A phenylalanine on one of the target's strands is the landmark of this site: it sits just ahead of a loop proline, and several binder side chains gather around it. The target was a DUF3224 domain-containing protein from Actinomycetes, and the binder was a nanobody. All structures here were predicted, and each effect on binding was computed from those models rather than measured.

Target sequence: MRAESTFAVTAFEPIDYTSPITTGSPVGFAFMDKQFDGALIGRARTQFTSAFDPQTGVGTYVAMESFEGTLDGRRGAFNLAHSATTTGSDRLHPLVVIVPGSGTEELAGLTGTGQIAVHSDGTHRLSLDYELAAPTS

Starting nanobody: QVQLVESGGGLVQAGGSLRLSCAASGSLSRFNLVGWYRQAPGKQRDFLAVIWIDGKTQYADSVKGRFTISRDNAKNTAYLQMNSLKVEDTAVYYCAAVTKDTIGWDYWGQGTQVTVSS

Computed backbone of the complex, before any changes:
């Protein structure tokens, strides 16, 4: 099954964290709130970490995200993990995966993968290719 | 439709000052990072400065002490204050931004010319 949604960041809370290990690019950490519309209708809370060197434009982010609302009319919650790398003007090694076993209520047994795109108007889109396993007896 | 527009460039004598502005369409608060770069003809793009949404800053060694980056989210504008300008600062100056929840300089202005005369 395929789901198409848009989302917006509605809160962004950077955390004053300094890694005890110094590297070539310092690690940042933030919480976010998101609002989804489309096939997903609801809200998400996101833990976001990144290492980004502005001088070279090179970096990676990793996010763990909990969604609550409806997916194609089915109510529940689930976790979504996502990441990407850039070497300047590209977007490499994208990952978007529904965390297996994280689905609740009507979303129990939800699995899948996806894609995130950022459009020129600032709109963020999430595409999911997902499956629902029958509830185990 | 998200646009970054630079202004404040022009001709200035060496030792002078200029303040560049980067106005964002919509809200500047959508960007985790805003930065400034420059490019002289035939040269690679040079990083100058960046400011994160929490106010932390980083500068290239070549401009430390002379340039100051700031952001005013209420005015949807970022600034680059350039003091003690040198002829080698002559370039087209660009602002750029990284949105929240992603990575990479995905939004660039069209640039503003700064020319420093001796």
């Amino acid at each position: 099954m395929r789901a198409e949604s848009t989302f917006a960041v509605t809160a962004f809370e950077p955390i004053d964290y300094t890694s005890p290990i110094t590297t070539g690019s310092p690690v940042g950490f933030a919480f976010m709130d998101k609002q989804f519309d489309g096939a997903l209708i609801g809200r998400a809370r996101t833990q976001f970490t990144s290492a980004f060197d502005p001088q070279t434009g090179v970096g990676t982010y990793v996010a763990m995200e909990s969604f609550e609302g409806t997916l194609d009319g089915r109510r529940g919650a689930f976790n979504l993990a996502h990441s990407a790398t850039t070497t300047g003007s590209d977007r490499l090694h994208p990952l978007v995966v529904i965390v297996p076993g994280s689905g609740t209520e009507e979303l129990a047994g939800l699995t899948g993968t996806g894609q995130i795109a950022v459009h020129s108007d600032g709109t963020h889109r999430l595409s999911l290719d997902y499956e629902l396993a029958a509830p185990t007896s | 439709q998200v646009q970054l527009v630079e202004s404040g460039g022009g001709l200035v004598q060496a030792g002078g000052s200029l303040r560049l502005s980067c106005a964002a369409s919509g809200s500047l608060s959508r960007f985790n990072l805003v930065g400034w770069y420059r490019q002289a003809p035939g040269k690679q793009r040079d990083f100058l400065a960046v400011i994160w949404i929490d106010g932390k800053t980083q500068y290239a060694d070549s401009v430390k002490g002379r340039f100051t980056i700031s952001r005013d989210n209420a005015k949807n504008t970022a600034y680059l204050q350039m003091n003690s300008l040198k002829v080698e600062d002559t370039a087209v100056y660009y602002c750029a931004a990284v949105t929240k929840d992603t990575i990479g300089w995905d939004y660039w202005g069209q640039g503003t010319q700064v020319t420093v005369s001796s």

Numbering runs sequentially along each chain and follows no antibody scheme. Each round made a substitution in the baseline, meaning the best design up to that point.

Round 1 tested I53W in CDR2, where the binder's Ile53 rested against the target's Phe12. Following I53W, predicted binding was reduced, and the starting design remained the baseline. The tryptophan kept Phe12 and reached the target's Pro14, and some packing appeared elsewhere. However, binder Asp101 lost its salt bridge to target Lys34, and binder Val2 lost its backbone hydrogen bond to target Ser120. The bulky ring may have nudged the whole nanobody, trading polar contacts for packing.

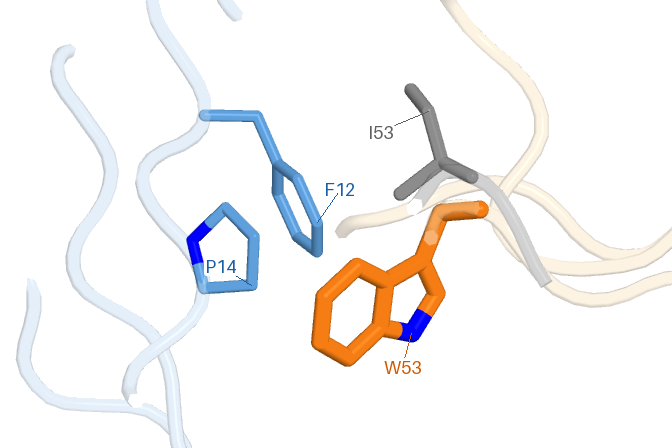
I53W beside target Phe12 and Pro14, with the old side chain in gray, the new one in orange and target residues in blue. These views use one predicted model apiece and draw its polar contacts as dashes; the text follows the consensus of the predictions, so the two can differ.

Round 2 made T99P in CDR3, at a threonine that only grazed the target's His124. In this binder, T99P was predicted to boost binding, and it entered the baseline. The proline had no consistent target contact, but binder Gln1 gained a hydrogen bond to target Ser120, and binder Leu33 picked up target Pro54. Proline restricts the backbone, so it plausibly helped by holding CDR3 in a shape that suited the site.

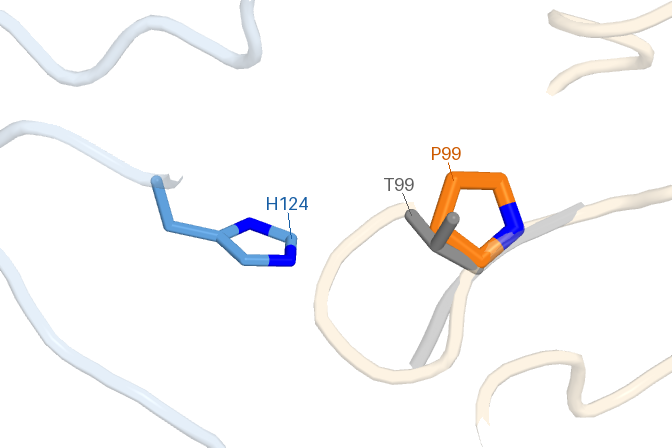
T99P, shown with target His124.

Round 3 tried L33I in CDR1, where the leucine lay against the target's Phe52 and Pro54. The variant's affinity was estimated to be close to the baseline's, so Leu33 stayed. Isoleucine held on to Phe52 but gave up Pro54, suggesting that the proline contact from this position was worth little.

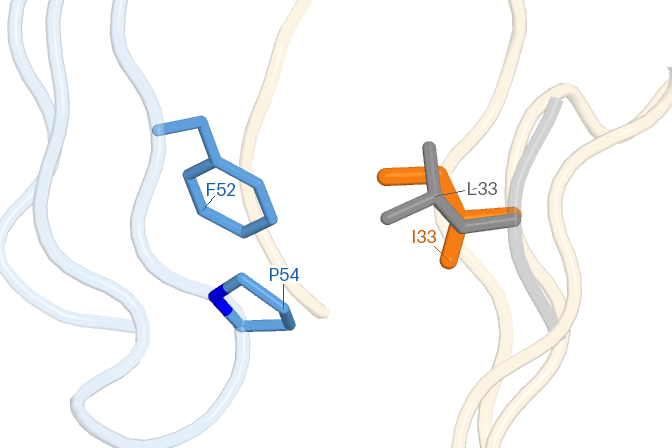
L33I next to target Phe52 and Pro54.

Round 4 introduced T102H in CDR3. The threonine both leaned on the target's Arg91 and hydrogen-bonded to it. For T102H, the computed verdict was neutral, and the baseline did not change. Histidine reproduced both interactions, although Arg91 lost a hydrogen bond to the backbone of binder Ile103 and a salt bridge to binder Asp106. Keeping a direct polar link from position 102 may have been enough.

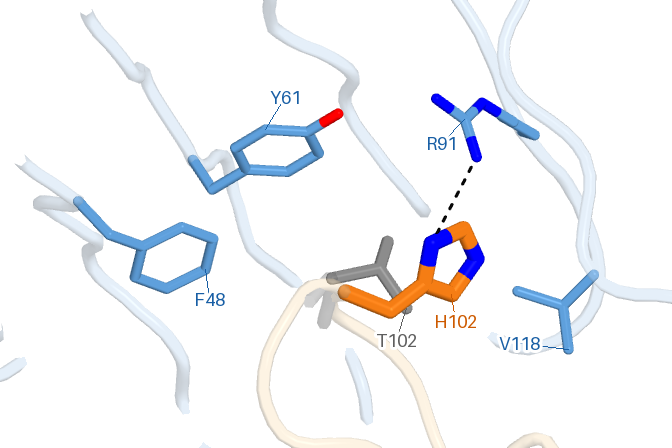
T102H among target Phe48, Tyr61, Arg91 and Val118.

Round 5 was G104Q, at a CDR3 glycine that lightly brushed the target's Phe52, Thr86, Gly88 and Arg91. Following this substitution, modelled binding was sharply reduced, and the glycine was kept. The glutamine packed against Thr86 and hydrogen-bonded to the backbone of target Ser89 and Asp90, but the binder's Gln1 and Val2 lost their hold on target Ser120. Fitting a side chain here probably displaced the binder or strained a turn that needed glycine's flexibility.

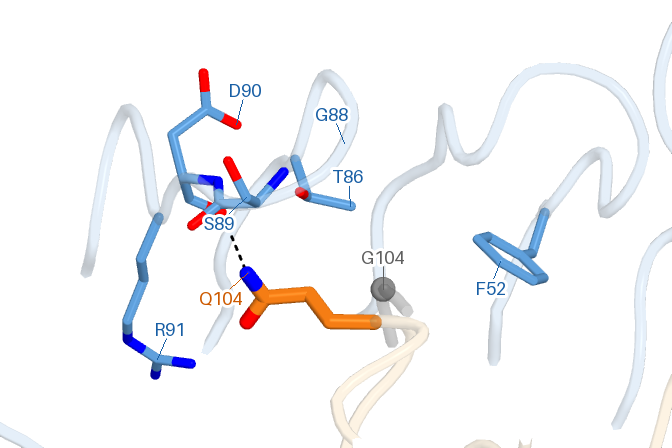
G104Q with target Phe52, Thr86 and the stretch from Gly88 to Arg91.

Round 6 made I103V in CDR3. The isoleucine contacted the target's Phe52, Gly59, Thr60, Tyr61 and Thr86, while its backbone hydrogen-bonded to Arg91. In this binder, I103V improved predicted binding, and it joined T99P in the baseline. Valine let go of Gly59 and Thr86 but preserved the rest, and the neighboring binder Thr102 now settled against Tyr61. A side chain shorter by one carbon seems to have let the loop seat better.

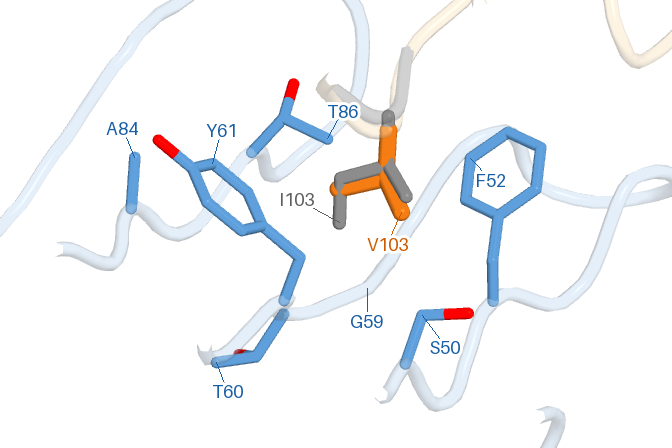
I103V surrounded by target residues including Phe52, Gly59, Thr60, Tyr61 and Thr86.

Round 7 reversed a CDR3 charge with D101K. The aspartate sat against the target's Phe7 and Met32 and formed a salt bridge with Lys34, with the target's like-charged Glu65 nearby. The variant's affinity was estimated to be far below the baseline's, and it was dropped. The complex could not be modelled with confidence, so the lysine's contacts were unknown. Repulsion from Lys34 and the extra side-chain length were both plausible causes.

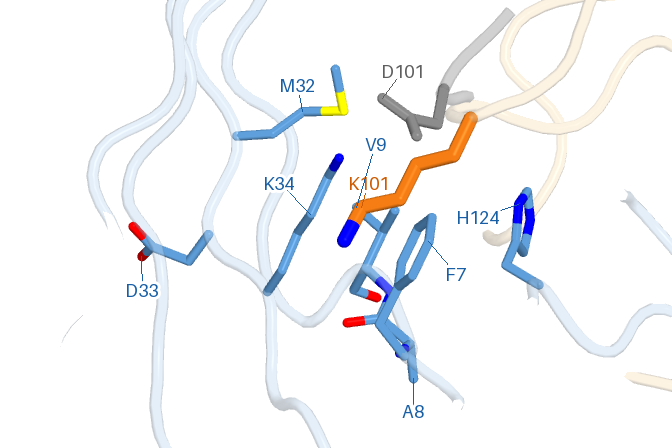
D101K laid onto the earlier design's pose, near target Phe7, Val9, Met32, Lys34 and His124.

Round 8 tested N32E in CDR1, where the asparagine touched the target's Phe12. The predicted verdict on N32E was neutral, and Asn32 remained. Glutamate made the same contact, and its charge apparently found nothing to pair or conflict with.

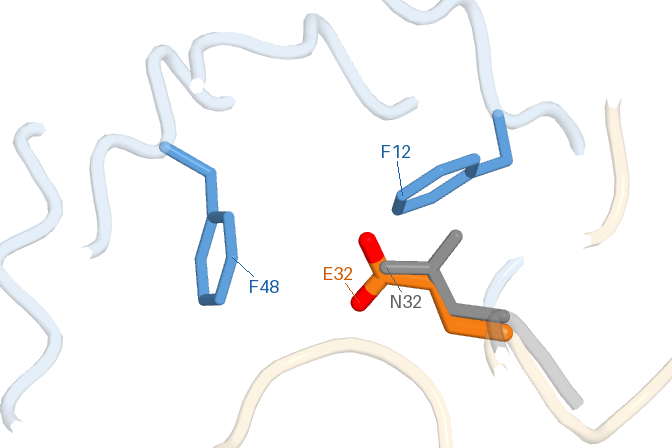
N32E alongside target Phe12 and Phe48.

Round 9 returned to the binder leucine lying on target Phe52 and Pro54, this time with L33M. Following L33M, computed binding was essentially unaltered, and the baseline stood. Like isoleucine, methionine kept only Phe52. Covering that ring with a medium-sized hydrophobic group seemed to matter more than the group's exact shape.

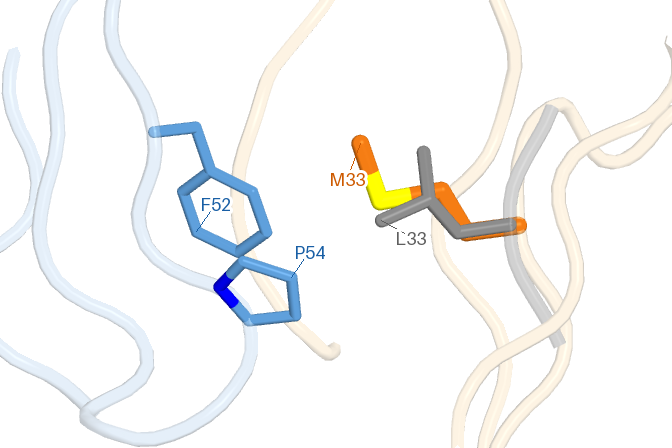
L33M next to target Phe52 and Pro54.

Round 10 tried V103L. The valine nestled against the target's Phe52, Thr60 and Tyr61, with its backbone bonded to Arg91. In this binder, V103L was predicted to reduce binding, so valine stayed. Leucine additionally reached target Ser50 and Gly59, and other contacts appeared elsewhere, but binder Thr102 came off Tyr61. Of the three residues tried at 103, only valine allowed that neighboring contact, which suggested that a compact fit counted for more than a long reach.

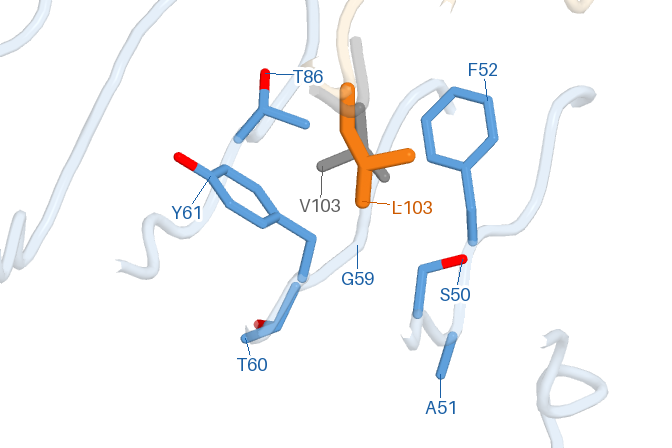
V103L with target residues including Ser50, Phe52, Gly59, Thr60 and Tyr61.

Round 11 made W52Y in CDR2, where the binder's tryptophan packed against the target's Pro54. The variant's estimated affinity was about that of the baseline, and it was not carried forward. Tyrosine only skimmed the proline. The binder's Phe47, Val50 and Trp105 also surrounded Pro54, which may have made the larger ring dispensable.

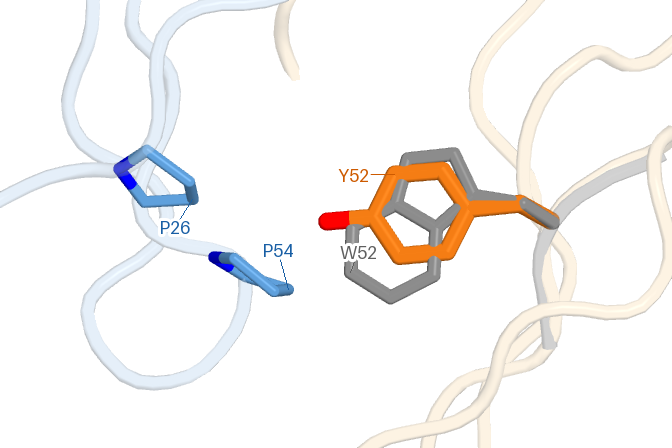
W52Y near target Pro26 and Pro54.

Round 12 introduced T102Y, at a threonine that by now rested on target Tyr61 and hydrogen-bonded to target Arg91. For T102Y, the modelled verdict was strongly unfavorable, and Thr102 was retained. Tyrosine touched both residues but made no hydrogen bond to Arg91, which also lost its links to the binder's Val103 backbone and Asp106. The bond from binder Gln1 to target Ser120 went too. Histidine had shed the same neighboring Arg91 links with little effect, so the likelier causes were tyrosine's greater bulk and the missing direct hydrogen bond.

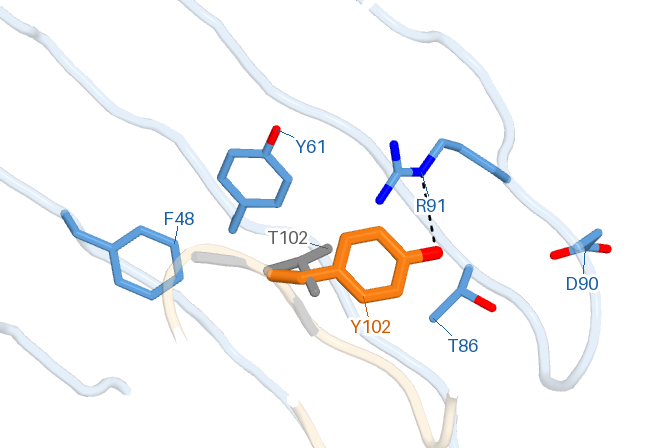
T102Y among target Phe48, Tyr61, Thr86, Asp90 and Arg91.

Round 13 was W105P in CDR3. The tryptophan lay across the target's Phe52 and Pro54 and hydrogen-bonded to the Pro54 backbone. Following W105P, predicted binding fell steeply, and the baseline was unchanged. Proline made only a glancing contact with target Ser89, and the losses spread as far as the salt bridge between binder Lys56 and target Asp16. Proline offers neither the indole's broad surface nor its hydrogen-bond donor, and it may also have bent the loop.

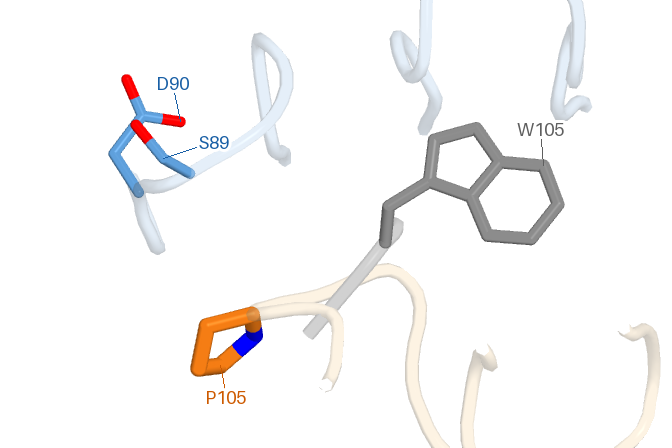
W105P with the old binder laid onto the new pose, beside target Ser89 and Asp90.

Round 14 tested D101N, at the aspartate that touched target Phe7 and Met32 and paired with Lys34 close to Glu65. In this binder, D101N did not appreciably alter computed binding, and Asp101 stayed. Asparagine kept the packing and replaced the salt bridge with a hydrogen bond to Lys34, while binder Gln1 lost contact with target Ser120. Taken with D101K, this suggested that the position needed a small polar partner for Lys34, charged or not. Relief of repulsion from Glu65 may have offset the lost ion pair.

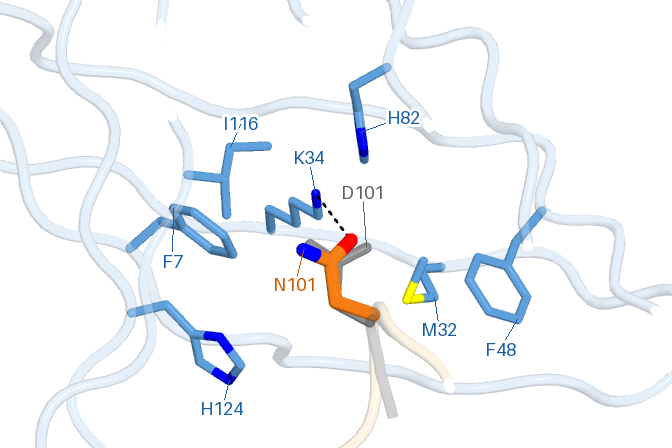
D101N with target residues including Phe7, Met32 and Lys34.

Round 15 made K100L in CDR3, where the lysine lay against the target's Val9 and Phe12. The variant's affinity was estimated to be higher than the baseline's, and the substitution was kept. Leucine contacted the same residues, while binder Asp54 gained packing against target Pro14 and binder Tyr107 hydrogen-bonded to the backbone of target His119. The lysine had no salt bridge there, so leucine probably covered the nonpolar patch without the cost of partly burying a charge.

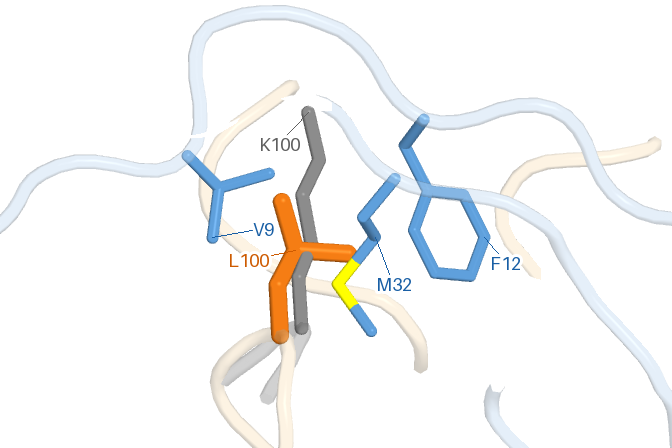
K100L beside target Val9, Phe12 and Met32.

The best design overall carried T99P, K100L and I103V. It was predicted to bind far better than the starting nanobody, and its interface was modelled with confidence.

Final nanobody: QVQLVESGGGLVQAGGSLRLSCAASGSLSRFNLVGWYRQAPGKQRDFLAVIWIDGKTQYADSVKGRFTISRDNAKNTAYLQMNSLKVEDTAVYYCAAVPLDTVGWDYWGQGTQVTVSS

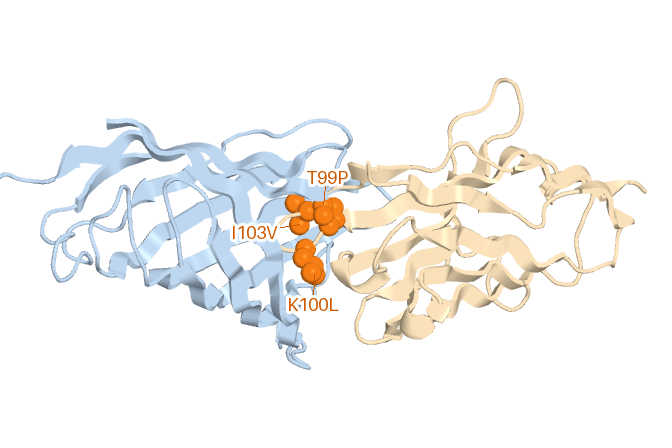
The whole final complex, with the target in pale blue, the binder in pale orange and the side chains changed by T99P, K100L and I103V as orange spheres.

For this target, the predictions favor an interface carried mainly by a closely fitted CDR3. The target's Phe52 and Pro54 suit hydrophobic cover, with tryptophan at binder position 105 supplying both a broad ring and a hydrogen bond. Compact valine is preferred at 103, against target Phe52, Thr60 and Tyr61, and nonpolar leucine at 100, over target Val9 and Phe12. The target's Lys34 and Arg91 call for modestly sized polar partners: aspartate or asparagine at binder 101, and threonine or histidine at 102. Proline at 99 and glycine at 104 are favored too, probably for loop shape.

Binder positions 32, 33 and 52 tolerated the similar residues tried, with no predicted gain. The models argue against extra bulk at 53, 103 and 104, tyrosine at 102, lysine at 101 and proline at 105. Several larger side chains touched more of the target yet lowered predicted binding, so a new contact is best weighed against what it disturbs elsewhere.